Researcher: This site on a Streptomyces DUF4326 domain-containing protein is crowded with arginines and lysines, mostly on loops. How does a 91-residue minibinder fit against so many long, flexible, positively charged side chains?

The target sequence is: MSSLLQADTMPTRTQRKRTKDWRAGTAMIVDRSSRYGNPWRVENSVVIAPDGTARELGTPAAAREHASTCYRAWLHGEGPDTYAVGRRKFDRRRVLTGLSRLRGRDLACTCPLPSAGEPDHCHATVLLELAAHPEKTTT

The starting binder is: QPISKAEYKRRKKLMSEVKEYLINNFGGDVQDYNDDHVILMFPYAAISSLNLESGSLDAIRVRRMIELGLMRITRRGDTVTIEMSVKPINQ

Modelled complex:
Amino acid sequence: MSSLLQADTMPTRTQRKRTKDWRAGTAMIVDRSSRYGNPWRVENSVVIAPDGTARELGTPAAAREHASTCYRAWLHGEGPDTYAVGRRKFDRRRVLTGLSRLRGRDLACTCPLPSAGEPDHCHATVLLELAAHPEKTTT
Amino acid sequence: QPISKAEYKRRKKLMSEVKEYLINNFGGDVQDYNDDHVILMFPYAAISSLNLESGSLDAIRVRRMIELGLMRITRRGDTVTIEMSVKPINQ
């Protein structure tokens, strides 16, 4: 068996730190600074939709879960192709055409990592899934 | 020579605004970044429509980064790399 096959570990979600010394390394940056950012923004326990509508979810984890659910639905065809949010323009077509660049790479986002045994509710998990299985996306 | 805290903050803001403009309009990837430095990558076909002679505020910001020596644009084949920094970039 080739040792290259033994190095094939599943890509994971990493946390981007805001400190001066943080580096992405081999990870792809997918937070809101990139084209892969989630148009649904989480503020503590609140999700702010791209149209500015706020929804209280009770906890930060529930808010991240809701925002990721909305992101998944959007990438699968719900709603318009683009959202303008402040100075940012989020275009799902640019995300989908970029999935091949994400395949096999860890994905870095600012979301806190989950506690041991807890699911990760970061939108990066949607991207990990889609990059690994590109035929699950709609075009 | 060290720069003032005020100039440092102005450069970080300028760099952030230019990054947002470039990502929004040309579909590049963030290859790496920290508080002081950003590396972006674009397909040449996407970025070739960048008009630095425009009177738009975004074009003025890009020209300002270039004037300060804080931006380097390089091309390798069909890929363009745009590097930005709060410190002048060595050629």
């Amino acid at each position: 068996m080739s040792s290259l096959l033994q190095a094939d570990t599943m890509p994971t979600r990493t946390q981007r730190k805001r400190t001066k010394d943080w580096r992405a390394g081999t990870a792809m940056i997918v937070d809101r600074s990139s084209r892969y950012g989630n148009p649904w923004r989480v503020e503590n326990s609140v999700v702010i939709a791209p149209d500015g509508t706020a929804r209280e979810l009770g906890t930060p984890a529930a808010a991240r879960e809701h925002a990721s659910t909305c992101y998944r639905a959007w990438l699968h065809g719900e709603g318009p192709d683009t959202y303008a949010v402040g100075r940012r323009k989020f275009d799902r077509r640019r995300v989908l055409t970029g999935l091949s660049r994400l395949r096999g790479r860890d994905l870095a986002c600012t979301c806190p990592l989950p506690s041991a045994g807890e699911p990760d509710h970061c939108h990066a998990t949607v991207l990990l899934e889609l990059a690994a299985h590109p035929e699950k996306t709609t075009t | 020579q060290p720069i003032s805290k005020a100039e440092y903050k102005r450069r970080k803001k300028l760099m952030s605004e230019v990054k947002e403009y470039l990502i929004n309009n040309f579909g590049g990837d963030v290859q790496d970044y920290n508080d002081d430095h950003v590396i972006l990558m674009f397909p040449y076909a996407a970025i070739s429509s960048l008009n630095l002679e425009s009177g738009s505020l975004d074009a003025i910001r890009v020209r300002r980064m270039i004037e300060l020596g804080l931006m380097r644009i390089t091309r390798r084949g069909d890929t363009v790399t745009i590097e930005m920094s709060v410190k002048p970039i060595n050629q």

Modeller: Such side chains offer charged tips, hydrocarbon stems and the backbone beneath them. The structures here, and each verdict on binding, are computed rather than measured. Every round edits the parent, the best binder so far, and is compared with it.

Researcher: Take F26K+G28A. Binder Phe26, on the first helix, grazes target Arg94, and Gly28, in the following loop, grazes target Arg35. Is this variant predicted to bind less well than the parent?

Modeller: Yes, less well. The complex cannot be modelled reliably, so there are no contacts to explain the drop, and either edit could be responsible.

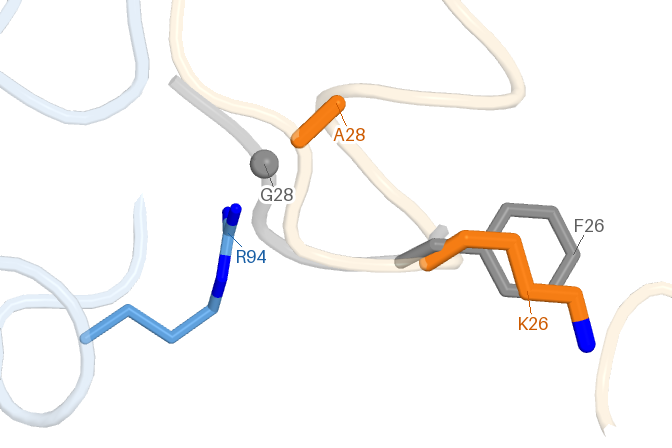
F26K+G28A is shown near target Arg94, with old side chains in gray, new ones in orange and target residues in blue. Each close-up shows one of several predicted models, with close polar atoms joined by dashes; only those that persist from model to model count as bonds in the text.

Researcher: In E20K+D36I, the binder's helical Glu20 starts out salt-bridged to target Arg87 and resting against Arg88, while its loop residue Asp36 has no lasting contact. Does predicted binding rise?

Modeller: No, it falls sharply, and no dependable binding arrangement emerges. Lysine beside those arginines plausibly turns attraction into repulsion, though D36I may contribute.

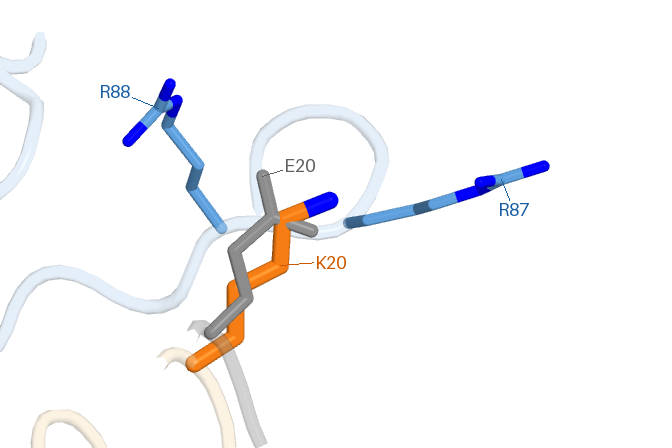
E20K is shown with target Arg87 and Arg88.

Researcher: Binder Asn25, on the same helix, only brushes target Arg94. Should N25E be avoided?

Modeller: Not necessarily; it's predicted to be neutral, so the parent stays. Glu25 hydrogen-bonds to target Arg94 through its backbone, a contact that makes no direct use of the new charge.

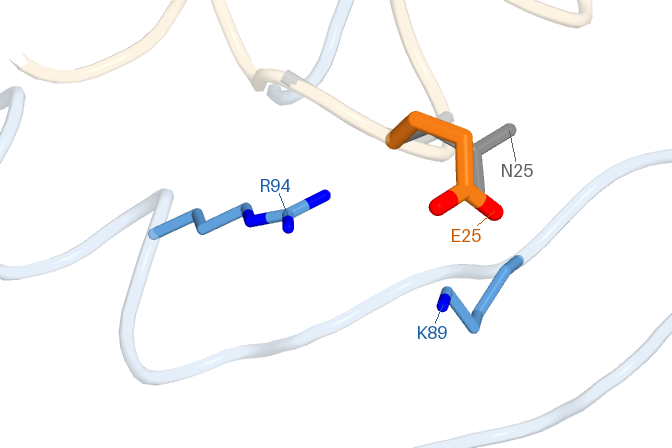
N25E is shown with target Lys89 and Arg94.

Researcher: Tyr33, on the binder's first strand, hydrogen-bonds to target Arg16 and Asp31 and lies against Arg16, Ile29 and Ser33. How does Y33M look for binding?

Modeller: Very promising: predicted binding improves greatly, and this becomes the parent. Met33 touches target Ser33, and its backbone bonds to target Arg16. Binder Asp32 and Asn34 now meet target Arg23 and Lys20, respectively, and binder Lys19 bonds to the target's Ser33 backbone. Replacing a rigid ring with a flexible chain may let the whole strand settle.

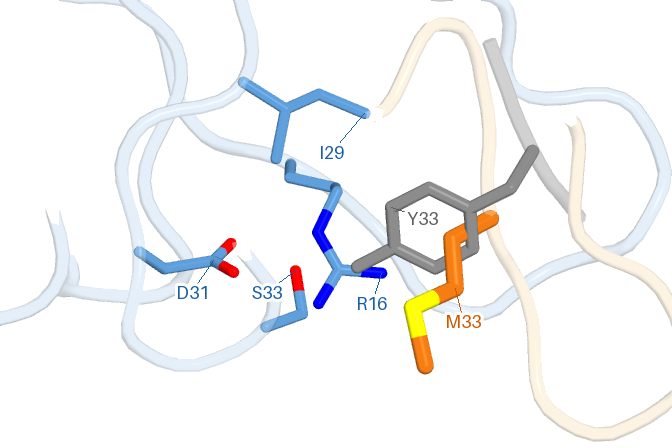
Y33M is shown with target Arg16, Ile29, Asp31 and Ser33.

Researcher: The binder's helical Ile23 rests against target Arg35. Is the I23F variant expected to bind less well than the parent?

Modeller: Yes, far less well. Phe23 makes a backbone hydrogen bond to target Arg94, but binder Asn24 loses its bond to target Arg88, and binder Glu17 leaves target Arg87. The ring probably displaces the helix.

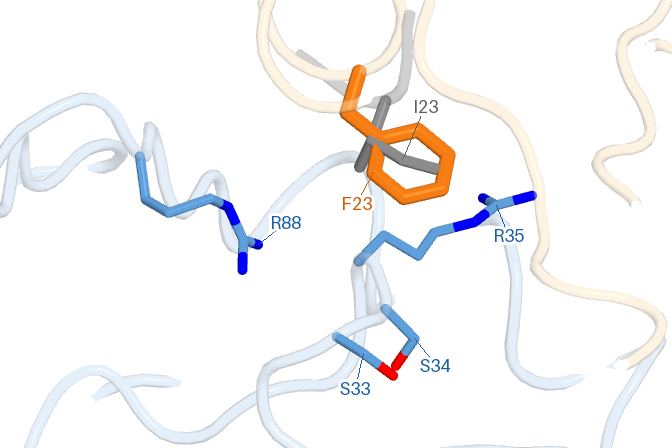
I23F is shown with target Ser33, Ser34, Arg35 and Arg88.

Researcher: Binder Asp32, on the strand, touches target Arg23 and hydrogen-bonds to the target's Ala24 backbone. Does modelled binding rise after D32S?

Modeller: No, it falls. Serine gives up both contacts and merely skims target Ile29. It seems too short, and lacks a charge to complement the arginine.

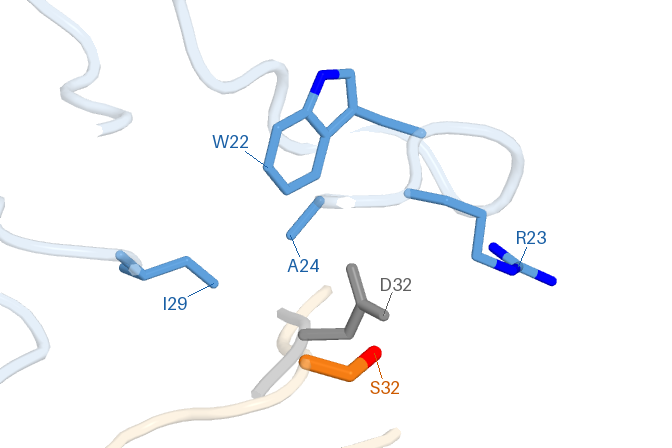
D32S is shown with target Trp22, Arg23, Ala24 and Ile29.

Researcher: Farther along the strand, binder Asn34 leans on target Lys20. Should N34T be avoided?

Modeller: Yes, predicted binding drops. Threonine keeps that contact, while binder Glu20 loses its packing against target Arg87. The local contacts offer no clear explanation.

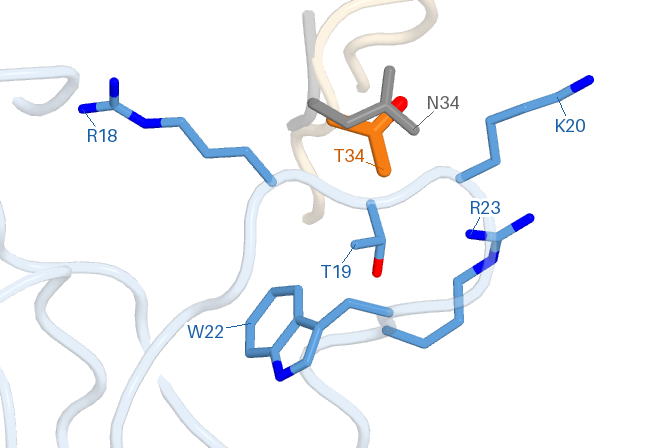
N34T is shown with target Arg18, Thr19, Lys20, Trp22 and Arg23.

Researcher: Back to binder Asn25 and its faint contact with target Arg94. How does N25Y look?

Modeller: Poor; computed binding deteriorates. The tyrosine's backbone bonds to target Arg94, but binder Glu17 and Glu20 stop packing against target Arg87, suggesting that the added bulk shifts the helix.

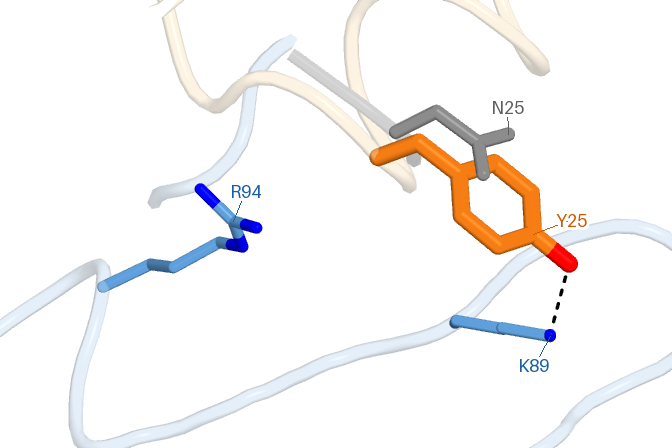
N25Y is shown with target Lys89 and Arg94.

Researcher: N25I replaces the same lightly engaged asparagine. Is that variant predicted to bind less well than the parent?

Modeller: Yes, less well. Isoleucine finds no stable partner. Binder Glu20 loses packing with target Arg87, and binder Gly28 loses its backbone bond to target Arg35. A hydrophobic group may suit these polar surroundings poorly.

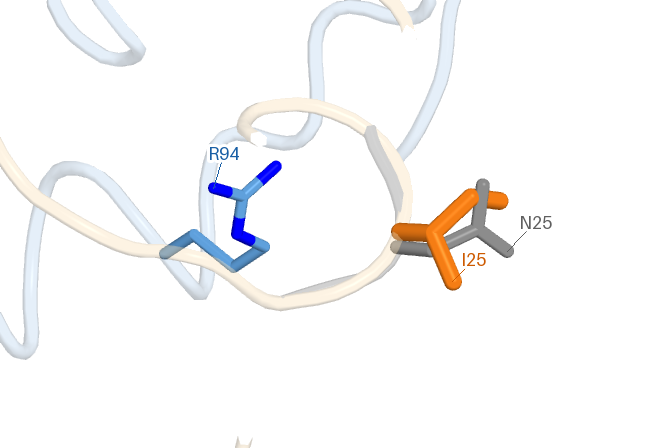
N25I is shown with target Arg94.

Researcher: E17R+N25E changes two binder helix residues: Glu17, which lies against target Arg87, and Asn25, which brushes target Arg94. Does predicted binding rise?

Modeller: Yes, it rises, and both edits carry forward. Binder Arg17 still lies against target Arg87 despite their like charges. Binder Glu25 forms a salt bridge with target Lys89 and a backbone bond to Arg94. Binder Arg61 no longer sits close to target Arg87, though binder Lys19 loses its bond to target Ser33. The new bridge may help, but N25E alone is neutral on an earlier parent, so neither edit can take sole credit.

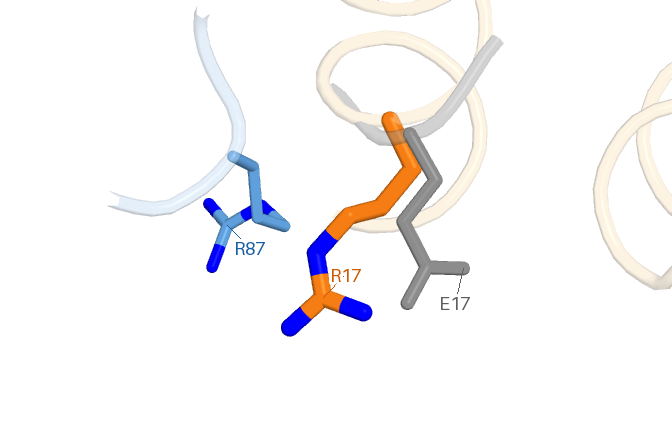
E17R is shown with target Arg87.

Researcher: Binder Asn24 nestles against target Arg88 and Lys89, hydrogen-bonding to Arg88 and the backbones of Arg87 and Lys89. Binder Glu25 bridges to that lysine, and both residues' backbones bond to target Arg94. Should N24D+E25W be avoided?

Modeller: Yes, modelled binding drops. Asp24 gains a salt bridge with target Arg88 but loses the bond to the target's Arg87 backbone, and Trp25 gives up the lysine bridge. Either loss could outweigh the gain.

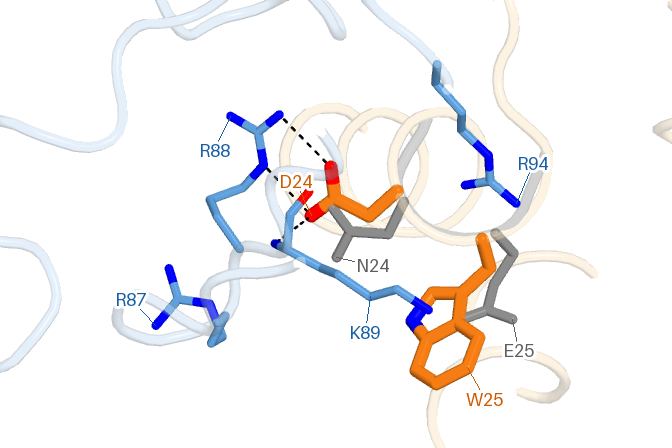
N24D+E25W is shown with target Arg87, Arg88, Lys89 and Arg94.

Researcher: Binder Glu20 lies against target Arg87 and Arg88, with a salt bridge to the former. How does E20W look?

Modeller: Unremarkable, with predicted binding about unchanged, so the parent stays. Tryptophan spreads across target Ser33, Ser34, Arg87 and Arg88. That broader contact may offset losing the salt bridge and binder Asn24's hold on target Arg88.

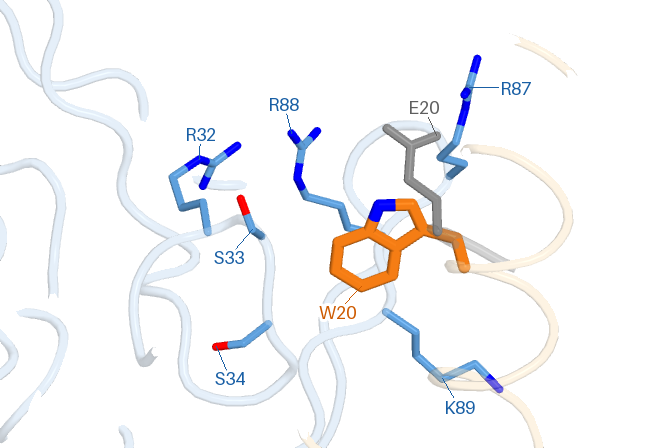
E20W is shown with target residues including Ser33, Ser34, Arg87 and Arg88.

Researcher: Return to binder Ile23, resting against target Arg35. Is the I23W variant expected to bind less well than the parent?

Modeller: Yes, much less well. Tryptophan reaches target Ser34, Arg35 and Arg88, but binder Asn24 and Glu20 lose their contacts with that last arginine. As with phenylalanine, a large ring here appears to disrupt its neighbours.

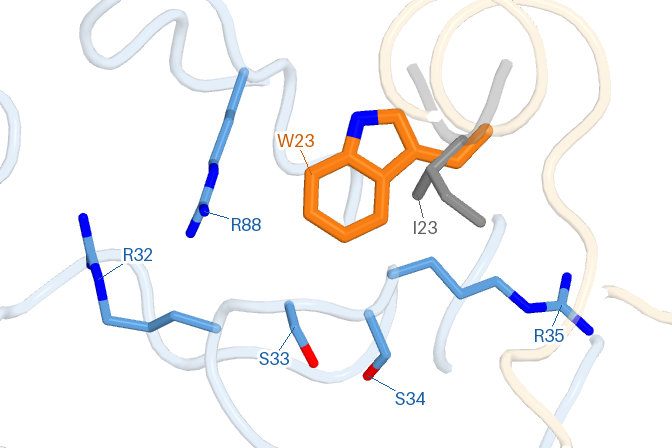
I23W is shown with target Arg32, Ser33, Ser34, Arg35 and Arg88.

Researcher: N24R replaces binder Asn24, with its hydrogen bonds along target Arg87, Arg88 and Lys89. Does computed binding rise?

Modeller: No, it falls steeply. Only the backbone bond to target Arg94 survives there, and binder Glu20 and Ile23 lose packing too. Arginine is probably too long, and it adds positive charge to a positive patch.

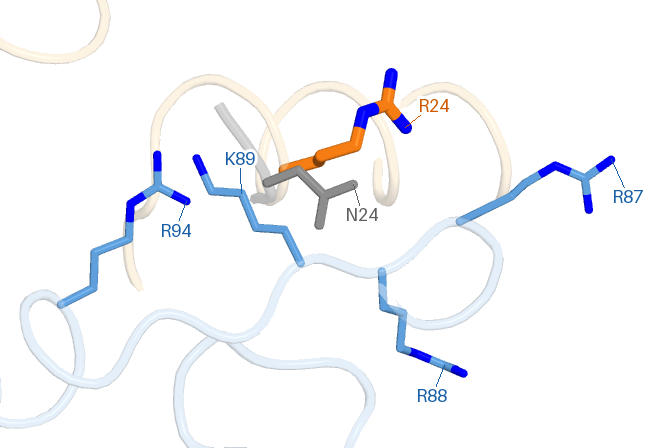
N24R is shown with target Arg87, Arg88, Lys89 and Arg94.

Researcher: N24T puts a small polar residue in place of that same hydrogen-bonded asparagine. Should it be avoided?

Modeller: Yes, predicted binding drops a long way. Threonine only touches target Lys89. Polarity alone seems insufficient without the amide's reach and its arrangement of donor and acceptor.

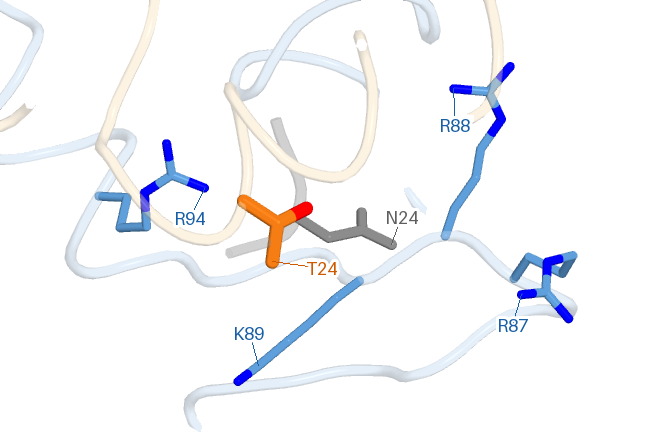
N24T is shown with target Arg87, Arg88, Lys89 and Arg94.

Researcher: E20D shortens binder Glu20, which bridges to target Arg87 and also touches Arg88. How does it look?

Modeller: Promising: modelled binding improves, giving a new parent. Aspartate keeps those contacts, and binder Ser16 gains a hydrogen bond to target Arg87. Binder Lys19 regains its bond to target Ser33, though it now sits near the like charge of target Arg88. The shorter acid may draw the helix closer.

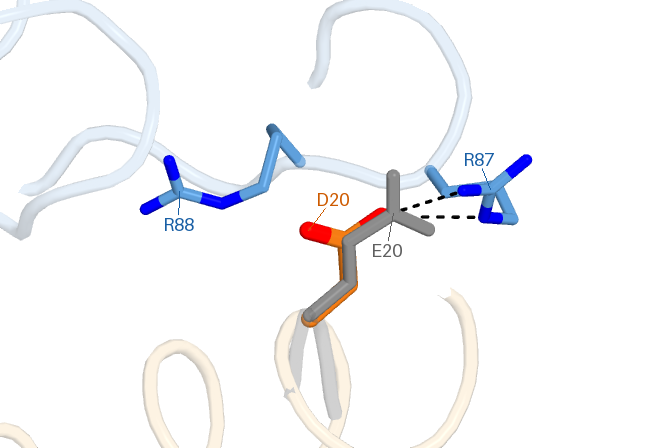
E20D is shown with target Arg87 and Arg88.

Researcher: So the binder's helical Lys19 bonds to the target's Ser33 backbone while close to Arg88. Is the K19H variant predicted to bind less well than the parent?

Modeller: No, it is predicted to bind better, and the edit is kept. Histidine preserves that bond and adds packing against target Ser33. Being mostly uncharged, it probably relieves repulsion, although binder Asn24 and Met33 lose their backbone bonds to the target.

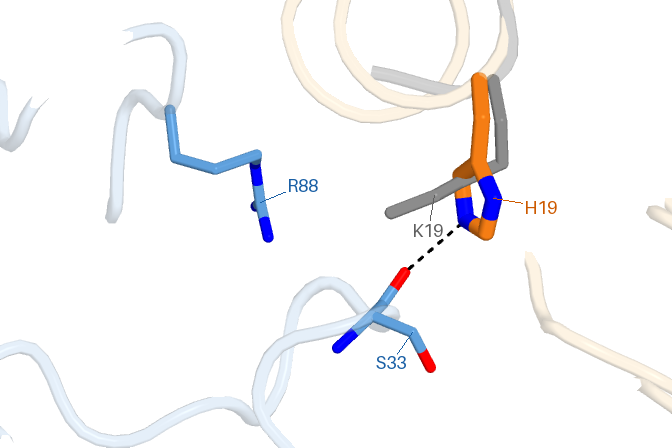
K19H is shown with target Ser33 and Arg88.

Researcher: Which design is best overall?

Modeller: The one carrying E17R+K19H+E20D+N25E+Y33M. It is predicted to bind far better than the start, with a confidently modelled interface.

Its sequence is: QPISKAEYKRRKKLMSRVHDYLINEFGGDVQDMNDDHVILMFPYAAISSLNLESGSLDAIRVRRMIELGLMRITRRGDTVTIEMSVKPINQ

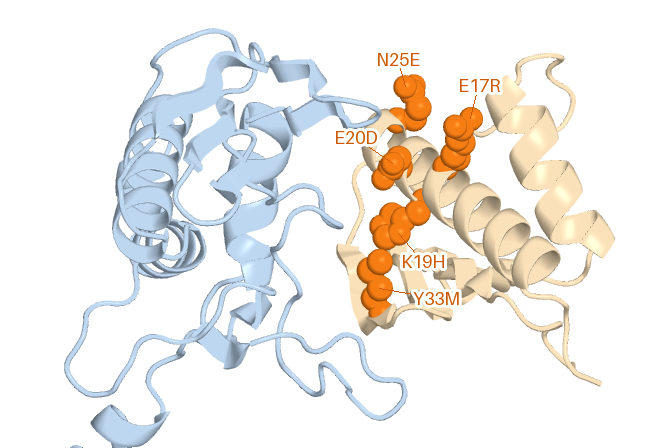
The whole final complex is shown with the target in pale blue, the binder in pale orange and side chains that differ from the start as orange spheres.

Researcher: What does this target want from a binder?

Modeller: The predictions favor a helix fitted closely to target Arg87, Arg88 and Lys89. On the binder, that means an asparagine amide at 24, a short acid at 20, a compact aliphatic residue at 23 and histidine rather than lysine at 19. Binder Arg17 and Glu25 are supported only as a pair.

Along the binder's strand, they favor aspartate at 32, flexible methionine at 33 and asparagine at 34. Binder Asp29 bridges to target Arg35 and Arg101, and binder Val30 rests on target Ile29 and Ser34, though no round tests either.

They argue against aromatic rings at 23, replacing the amide at 24, hydrophobic or aromatic residues at 25 and probably lysine at 20. Even on this positive surface, side-chain length and shape appear to matter as much as charge.